The target is a phage tail assembly chaperone from Ktedonobacterales, or possibly one domain of it.

Target sequence: MSWQIIHRVLGLALVDTTFWQALQNDPRTALREGGFQLTEKEQEAFCNLPRNNLSELSQQLLESLPAE

Starting antibody Fv, numbered sequentially along each chain: VH: QVQLPESGPRLVKPSETLSLTCSVSGESINVTLVLWTWIRQHPGKGLEWIGNIVYSGKAHYSPSLKTRLTISIDTSKNQFYLRLNSATAADTAVYYCARWALRIENGILKGLLMDVWGQGTTVTVSS VL: DIVMTQSPLSLPVTPGEPASISCRSSQSLSDSNGPSLLDWYLQKPGQSPQLLIYLVSNRFSGVPDRFSGSGSGTYFTLKISRVEAEDVGVYYCMQYSEFPPTFGQGTKVEIK

Predicted structure:
């Protein structure tokens, strides 16, 4: 998961409650309609993360940083 | 006030293991949204990111060091650790621990800020 | 790995004069819609590095407004509008847009 995508998604979710609610309910559609160009693998990874609140999602995204 | 003193042996013989401890004071290490980080500074050269660890034990390693590198955390002691195997002269450096934290203020994402650094400890790898 | 190249490596300055430090990346630090994840640090003599500027242009808390950052793509600049004696030290850029995070080699600013 790239830091660019993480920063953009969290940045929008923090200020746009409609986007945040859409992200919680149907993350794949919310990301696509929000104009985030994720690979299929990145979308799957994101969609498998818990999204009960922004703090939890932020922690999970930090843990998903690439390890190569 | 948060402080991150580094400790460990200052002299390491070639082929031995370089082991350092970062002792976190002024806050709990058992917190979310923080990458507890190791950075080193080579003599006459710049800074190099070594790796980081989160409270849950998930670590990320520099690709150039990954085969020799272990970072671990002990939340009950409020410490995280660096272990670098098979030390060579190229590992001679000042080693820093740092707090690299995701900052959100007043609903605004400020990014990952490396805002607290330890004082640094010099490790020399020499026979 | 992204190579960060700073220029100049040594910058002697007269107090009150402006200073400019550049940082060039071996590839773009941003996609078309995202910020460049580039920070600036100052390491004063005998001290640990301290955060100066985050996300290209944002001053960290307590950093005087004589410091400013700018840039995009592969070219980034840190400017000091009027250098003071306390500004001496080594300045580093760091990127974390691409794994692994990498630093420039540093620019030593000193009073001449």

Every structure described here, and every gain, loss or tie in binding, is a computational estimate rather than a measurement.

## Round 1: CDR-H3

How would heavy-chain L102I change the binder's engagement with the target? It is predicted to weaken it, so the starting design remains the baseline.

Heavy-chain L102 rests against the target's L62. With isoleucine there, the binder cannot be placed reliably. The two side chains are equally greasy, but isoleucine branches closer to the backbone, so shape may be what matters here.

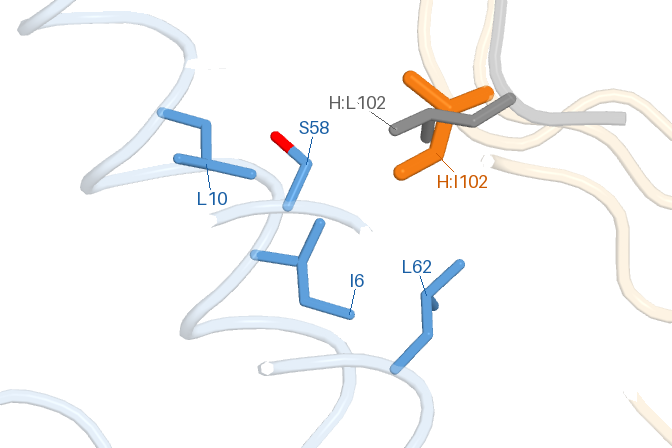
Heavy-chain L102I beside target I6, L10, S58 and L62, with the old side chain gray, the new one orange and the target's residues blue. In every panel, a dashed line is a polar contact in that particular model; the description keeps to bonds found in a majority of the models.

## Round 2: CDR-H3 and CDR-L1

Does heavy-chain L109I + light-chain G34R + light-chain S36P improve predicted binding? No, it makes it much worse, and the edits are dropped.

Heavy-chain L109 lies along a target helix at H7, L10 and G11. Light-chain G34 grazes target Q4 and R8, and light-chain S36 grazes Q4. The variant has no dependable pose. Arginine could repel R8, proline could distort the loop and isoleucine could fit the helix poorly, but these effects cannot be separated.

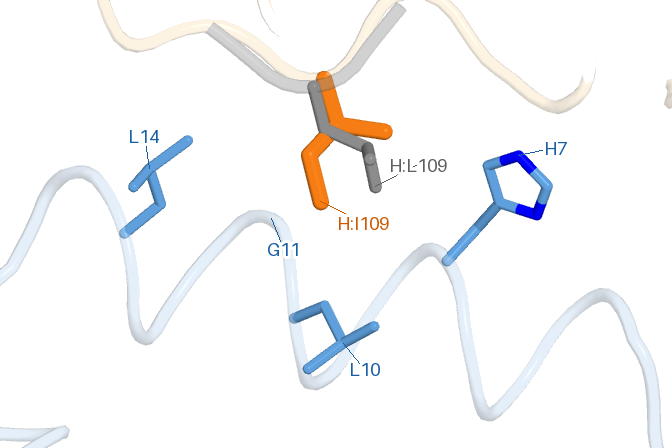
Heavy-chain L109I with target H7, L10, G11 and L14.

## Round 3: CDR-H1, CDR-H2 and CDR-L1

Suppose heavy-chain L33Y + heavy-chain Y55K + light-chain N33Y were present. Would the binder be expected to bind more poorly? Yes, far more poorly, so the baseline stands.

Heavy-chain L33 nestles against target S58, Q59 and L62, and its backbone hydrogen-bonds to Q59. Heavy-chain Y55 also leans on Q59, while light-chain N33 just reaches target R8. The new contacts are too uncertain to read, though changing both neighbors of Q59 may disturb that patch.

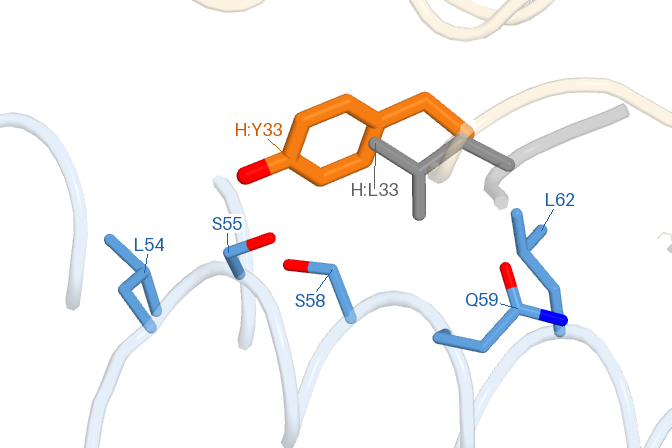
Heavy-chain L33Y among target L54, S55, S58, Q59 and L62.

## Round 4: CDR-H2, CDR-H3 and CDR-L3

Does heavy-chain S56N + heavy-chain L102W + light-chain F99L make this a better binder? No, the prediction is a much worse one, and nothing is kept.

In the baseline, heavy-chain S56 hydrogen-bonds to target E63, heavy-chain L102 meets L62, and light-chain F99 covers P66 and E68. No trustworthy pose emerges after the edits. The bulky tryptophan is a plausible suspect, since even isoleucine was unfavorable there, but it is not tested alone.

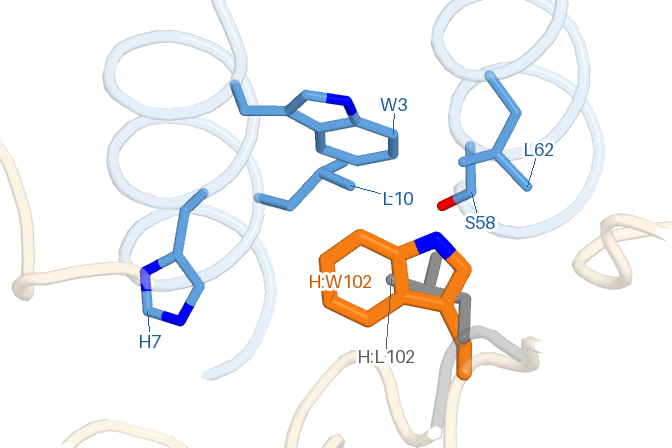
Heavy-chain L102W, laid onto the baseline pose, with target W3, H7, L10, S58 and L62.

## Round 5: CDR-H2, CDR-H3 and CDR-L1

How would heavy-chain H60Y + heavy-chain G111T + light-chain S36Y affect engagement? The computed engagement weakens, and the baseline is unchanged.

Heavy-chain H60 touches L65 in a target loop. Heavy-chain G111 and light-chain S36 only brush target H7 and Q4, respectively. Every edit adds bulk, perhaps where there is little room, but the variant's placement is too doubtful to confirm this.

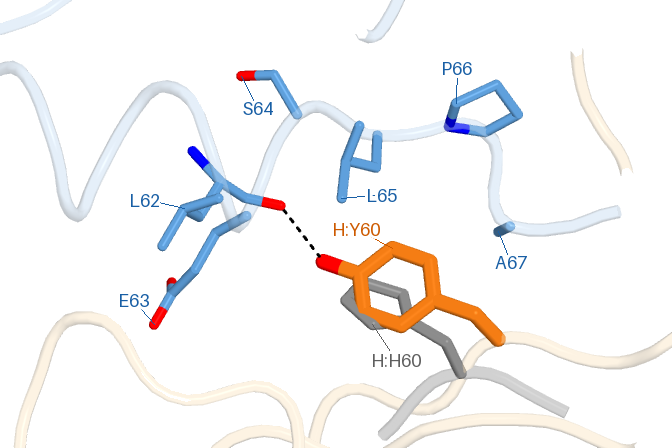
Heavy-chain H60Y beside the target stretch from L62 to A67.

## Round 6: CDR-H1 and CDR-L1

Does heavy-chain L33F + light-chain D31Y + light-chain P35R improve binding? No, predicted binding falls sharply, and the edits are discarded.

Light-chain D31 forms a salt bridge with target R8, which uncharged tyrosine cannot do. Light-chain P35 sits against target H7 and makes a backbone hydrogen bond to Q4, and arginine would remove its rigid ring. Heavy-chain L33, beside target Q59, again becomes aromatic. With no reliable pose, any of these could be responsible.

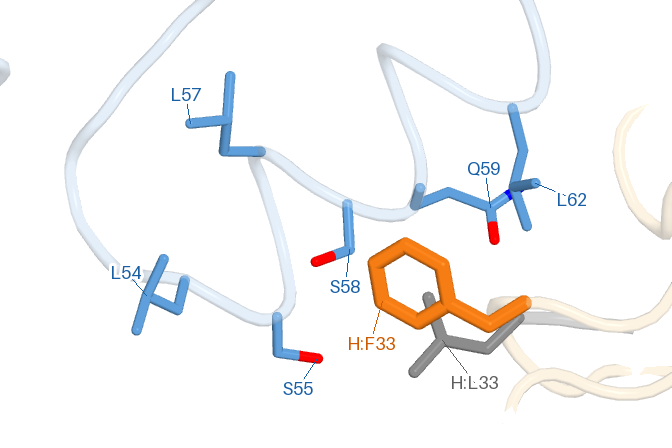
Heavy-chain L33F, laid onto the baseline pose, with target L54, S55, L57, S58, Q59 and L62.

## Round 7: CDR-H2 and CDR-L3

Suppose the binder carried heavy-chain V54Y + heavy-chain K58H + light-chain F99R. Would it be a poorer binder? Yes, a much poorer one by prediction, so the starting design is still the baseline.

Heavy-chain V54 contacts target E63, and heavy-chain K58 skims it. Light-chain F99 offers a flat, nonpolar face to target P66, which charged arginine may replace badly. The variant does not settle into a credible pose, so no single edit can be blamed.

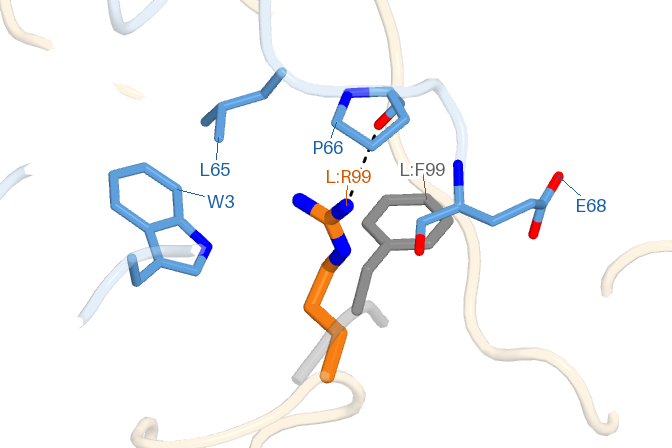
Light-chain F99R near target W3, L65, P66 and E68.

## Round 8: CDR-H2

Does heavy-chain V54F make this a better binder? Yes, it is predicted to be far better, and it becomes the baseline.

Valine reaches only target E63. Phenylalanine keeps that contact and extends to L62, probably burying more nonpolar surface on this helix. Because the edit comes alone, it earns the credit. The similar tyrosine in round 7 may have been undone by its hydroxyl group or by the accompanying edits.

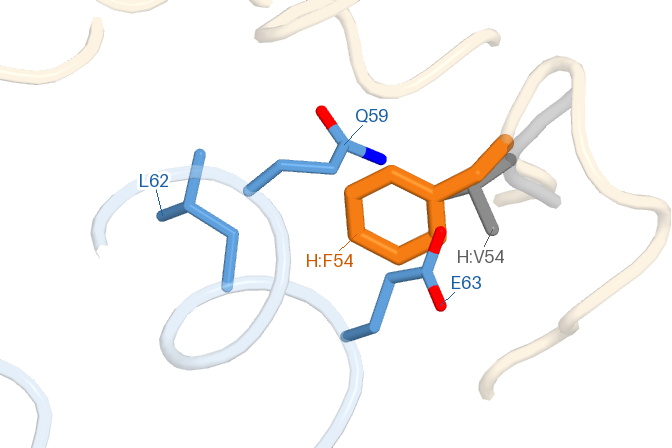
Heavy-chain V54F with target Q59, L62 and E63.

## Round 9: CDR-L1

How would light-chain N33G change engagement? It leaves predicted engagement about the same, and the V54F design remains the baseline.

In this baseline, light-chain N33 lies against target R8. Glycine gives up most of that contact, but neighboring light-chain S32 gains a backbone hydrogen bond to R8. The loss and the gain may roughly cancel.

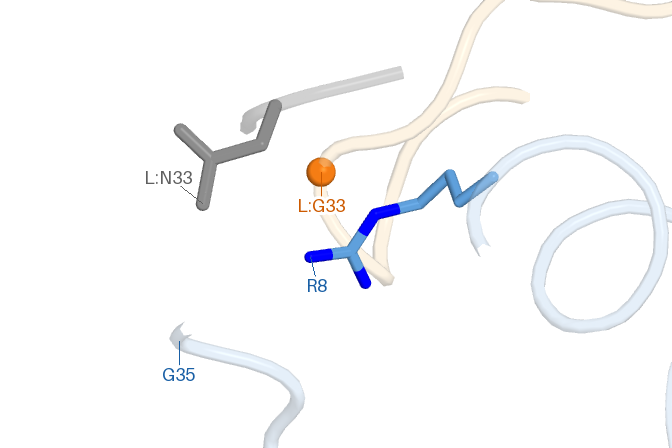
Light-chain N33G with target R8 and G35.

## Round 10: CDR-H2, CDR-H3 and CDR-L1

Does heavy-chain Y55N + heavy-chain I104V + light-chain N33G improve predicted binding? Yes, and all three edits enter the baseline.

Heavy-chain Y55 simply leans on target Q59, whereas asparagine hydrogen-bonds to it, amide to amide. The smaller heavy-chain V104 still reaches target L14, and light-chain G33 again loosens contact with R8. Since N33G alone was neutral, the heavy-chain edits probably matter more. The new hydrogen bond is an appealing explanation, though it is not isolated.

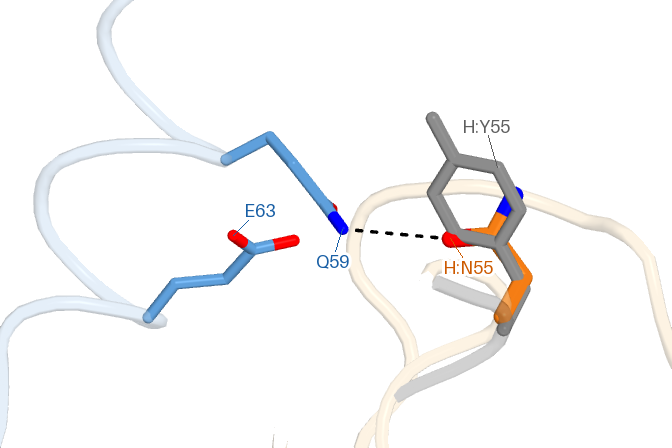
Heavy-chain Y55N beside target Q59 and E63.

## Round 11: CDR-H1

Suppose heavy-chain L33I were present. Would modelled binding be poorer? Yes, so leucine stays.

Both residues contact target S58 and Q59, and both keep the backbone hydrogen bond to Q59. The contacts therefore do not explain the loss. As at heavy-chain 102, the exact shape of leucine may count.

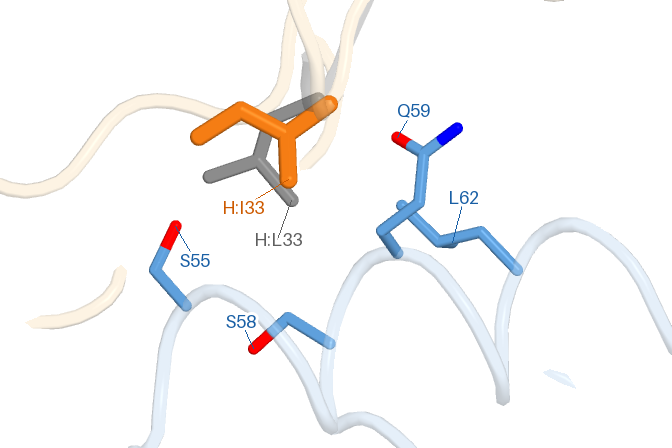
Heavy-chain L33I with target S55, S58, Q59 and L62.

## Round 12: CDR-H2, CDR-H3 and CDR-L1

Does heavy-chain S56N + heavy-chain V104N + light-chain G34F make this a better binder? Yes, according to the prediction, and all three are carried forward.

Heavy-chain N56 preserves serine's hydrogen bond to target E63, and heavy-chain N104 still touches L14. Light-chain G34 only grazed Q4 and R8, but phenylalanine lies against H7 and R8 and makes a backbone hydrogen bond to Q4. An aromatic ring can pair well with the flat groups of histidine and arginine.

Elsewhere, heavy-chain F54 gains contact with Q59, heavy-chain L112 reaches H7, and light-chain S30 forms a backbone hydrogen bond to Q4, while light-chain P35 lets go of H7. F34 shows the clearest change, but the credit belongs to the set.

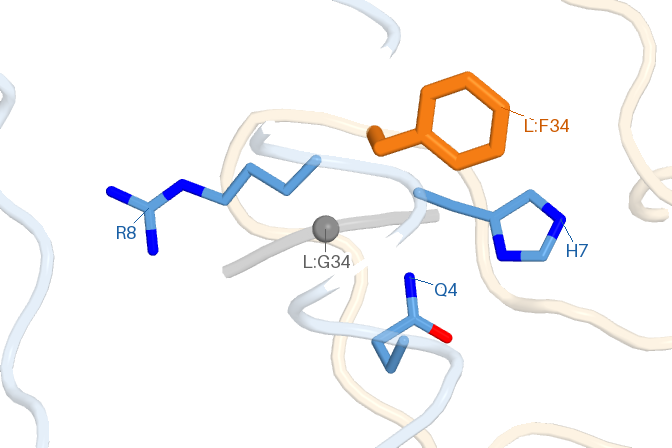
Light-chain G34F with target Q4, H7 and R8.

## Round 13: CDR-H1 and CDR-H2

How would heavy-chain L33M + L35I + K58Y change engagement? It is expected to weaken it greatly, and the baseline holds.

Heavy-chain M33 keeps the backbone hydrogen bond to target Q59 and the contact with S58, but its packing shifts from Q59 to S55. Heavy-chain I35 loses leucine's steady contact with target W3, while heavy-chain Y58 meets E63 as lysine did. Heavy-chain H60 also leaves L65, and light-chain F34 loses its hydrogen bond to Q4. Losses across both chains suggest a generally poorer fit.

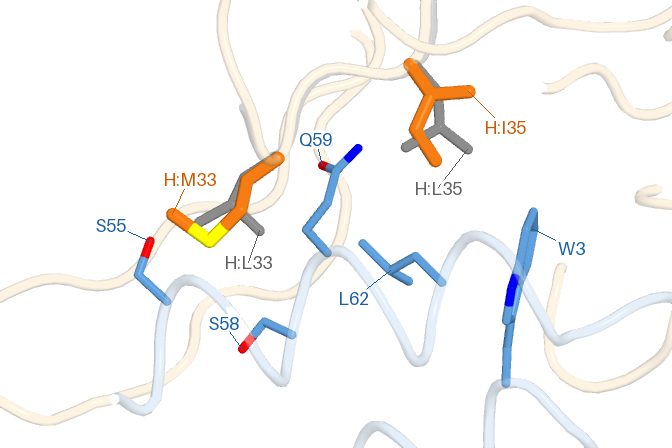
Heavy-chain L33M and L35I with target W3, S55, S58, Q59 and L62.

## Round 14: CDR-H1, CDR-H3 and CDR-L3

Does heavy-chain L35I + heavy-chain L109V + light-chain S97N improve binding? No, it is computed to be far worse, and none is kept.

Heavy-chain L35 touches target W3, heavy-chain L109 spans H7, L10, G11 and L14, and light-chain S97 hydrogen-bonds to Q4. The variant cannot be positioned with confidence. Valine may be too short for that span, and isoleucine may again miss W3, but neither is tested alone.

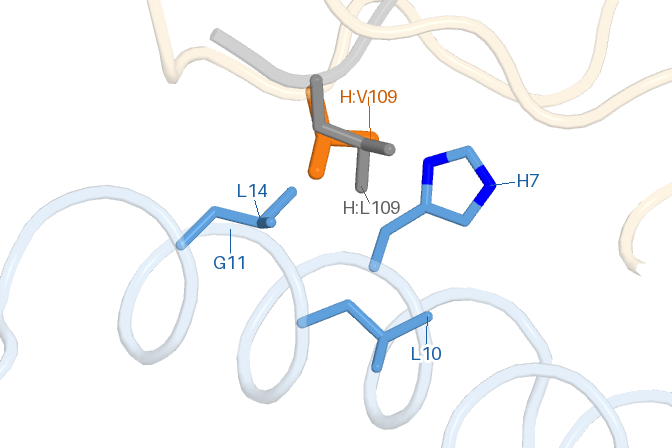
Heavy-chain L109V with target H7, L10, G11 and L14.

## Round 15: CDR-H2 and CDR-L1

Suppose heavy-chain F54E + heavy-chain K58F + light-chain S30Q were present. Would this be a poorer binder? Yes, predicted binding drops steeply, so the baseline stays.

Heavy-chain F54 covers target Q59, L62 and E63, heavy-chain K58 adjoins E63, and light-chain S30 bonds to Q4 through its backbone. The edits remove a useful ring, add a negative charge near E63 and take away a positive one. Repulsion is plausible, though the new pose is too uncertain to show it.

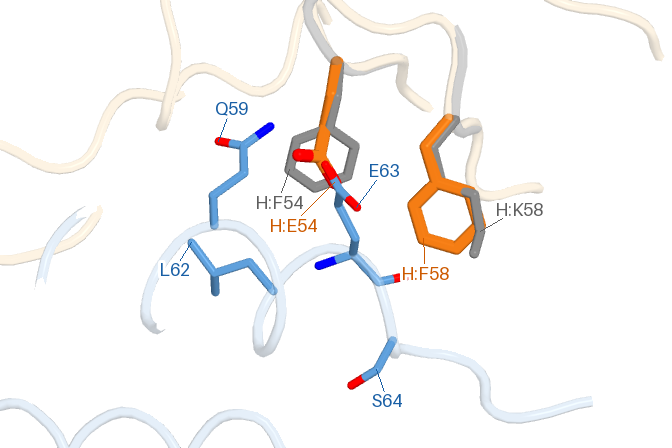
Heavy-chain F54E and K58F, laid onto the baseline pose, with target Q59, L62, E63 and S64.

## What the target wants

The best design is the round 12 baseline, which has a confidently modelled interface and is predicted to bind far better than the start. It carries heavy-chain V54F + Y55N + S56N + I104N and light-chain N33G + G34F.

Final sequences: VH: QVQLPESGPRLVKPSETLSLTCSVSGESINVTLVLWTWIRQHPGKGLEWIGNIFNNGKAHYSPSLKTRLTISIDTSKNQFYLRLNSATAADTAVYYCARWALRNENGILKGLLMDVWGQGTTVTVSS VL: DIVMTQSPLSLPVTPGEPASISCRSSQSLSDSGFPSLLDWYLQKPGQSPQLLIYLVSNRFSGVPDRFSGSGSGTYFTLKISRVEAEDVGVYYCMQYSEFPPTFGQGTKVEIK

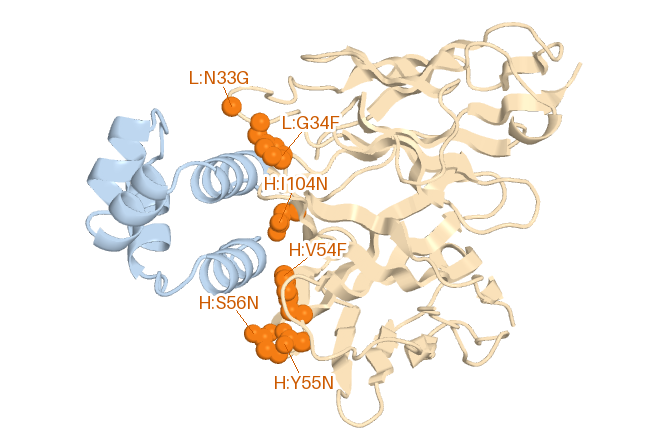
The whole final complex, with the target pale blue, the binder pale orange and the side chains that differ from the start as orange spheres.

Around target Q59, L62 and E63, the predictions favor phenylalanine at heavy-chain 54, the only edit to help on its own. They also favor leucine at heavy-chain 33 and 102, and accept small hydrogen-bonding side chains at 55 and 56. Heavy-chain H60 and light-chain F99 cover the adjoining target loop at L65 and P66.

From target W3 to L14, the favored design uses leucines at heavy-chain 35, 109 and 112 and light-chain 37. Heavy-chain W100 and light-chain Y96 add rings against W3, and light-chain F34 adds one against H7 and R8. Target Q4 takes hydrogen bonds from the CDR-L1 backbone and light-chain S97. Heavy-chain 104 and light-chain 33 appear more forgiving.

The predictions argue most directly against replacing the leucines at heavy-chain 33 and 102, even with isoleucine. On weaker evidence from combined edits, they also discourage isoleucine or valine in place of other interface leucines, negative charge beside target E63, arginine near target R8, and loss of the ring at light-chain 99.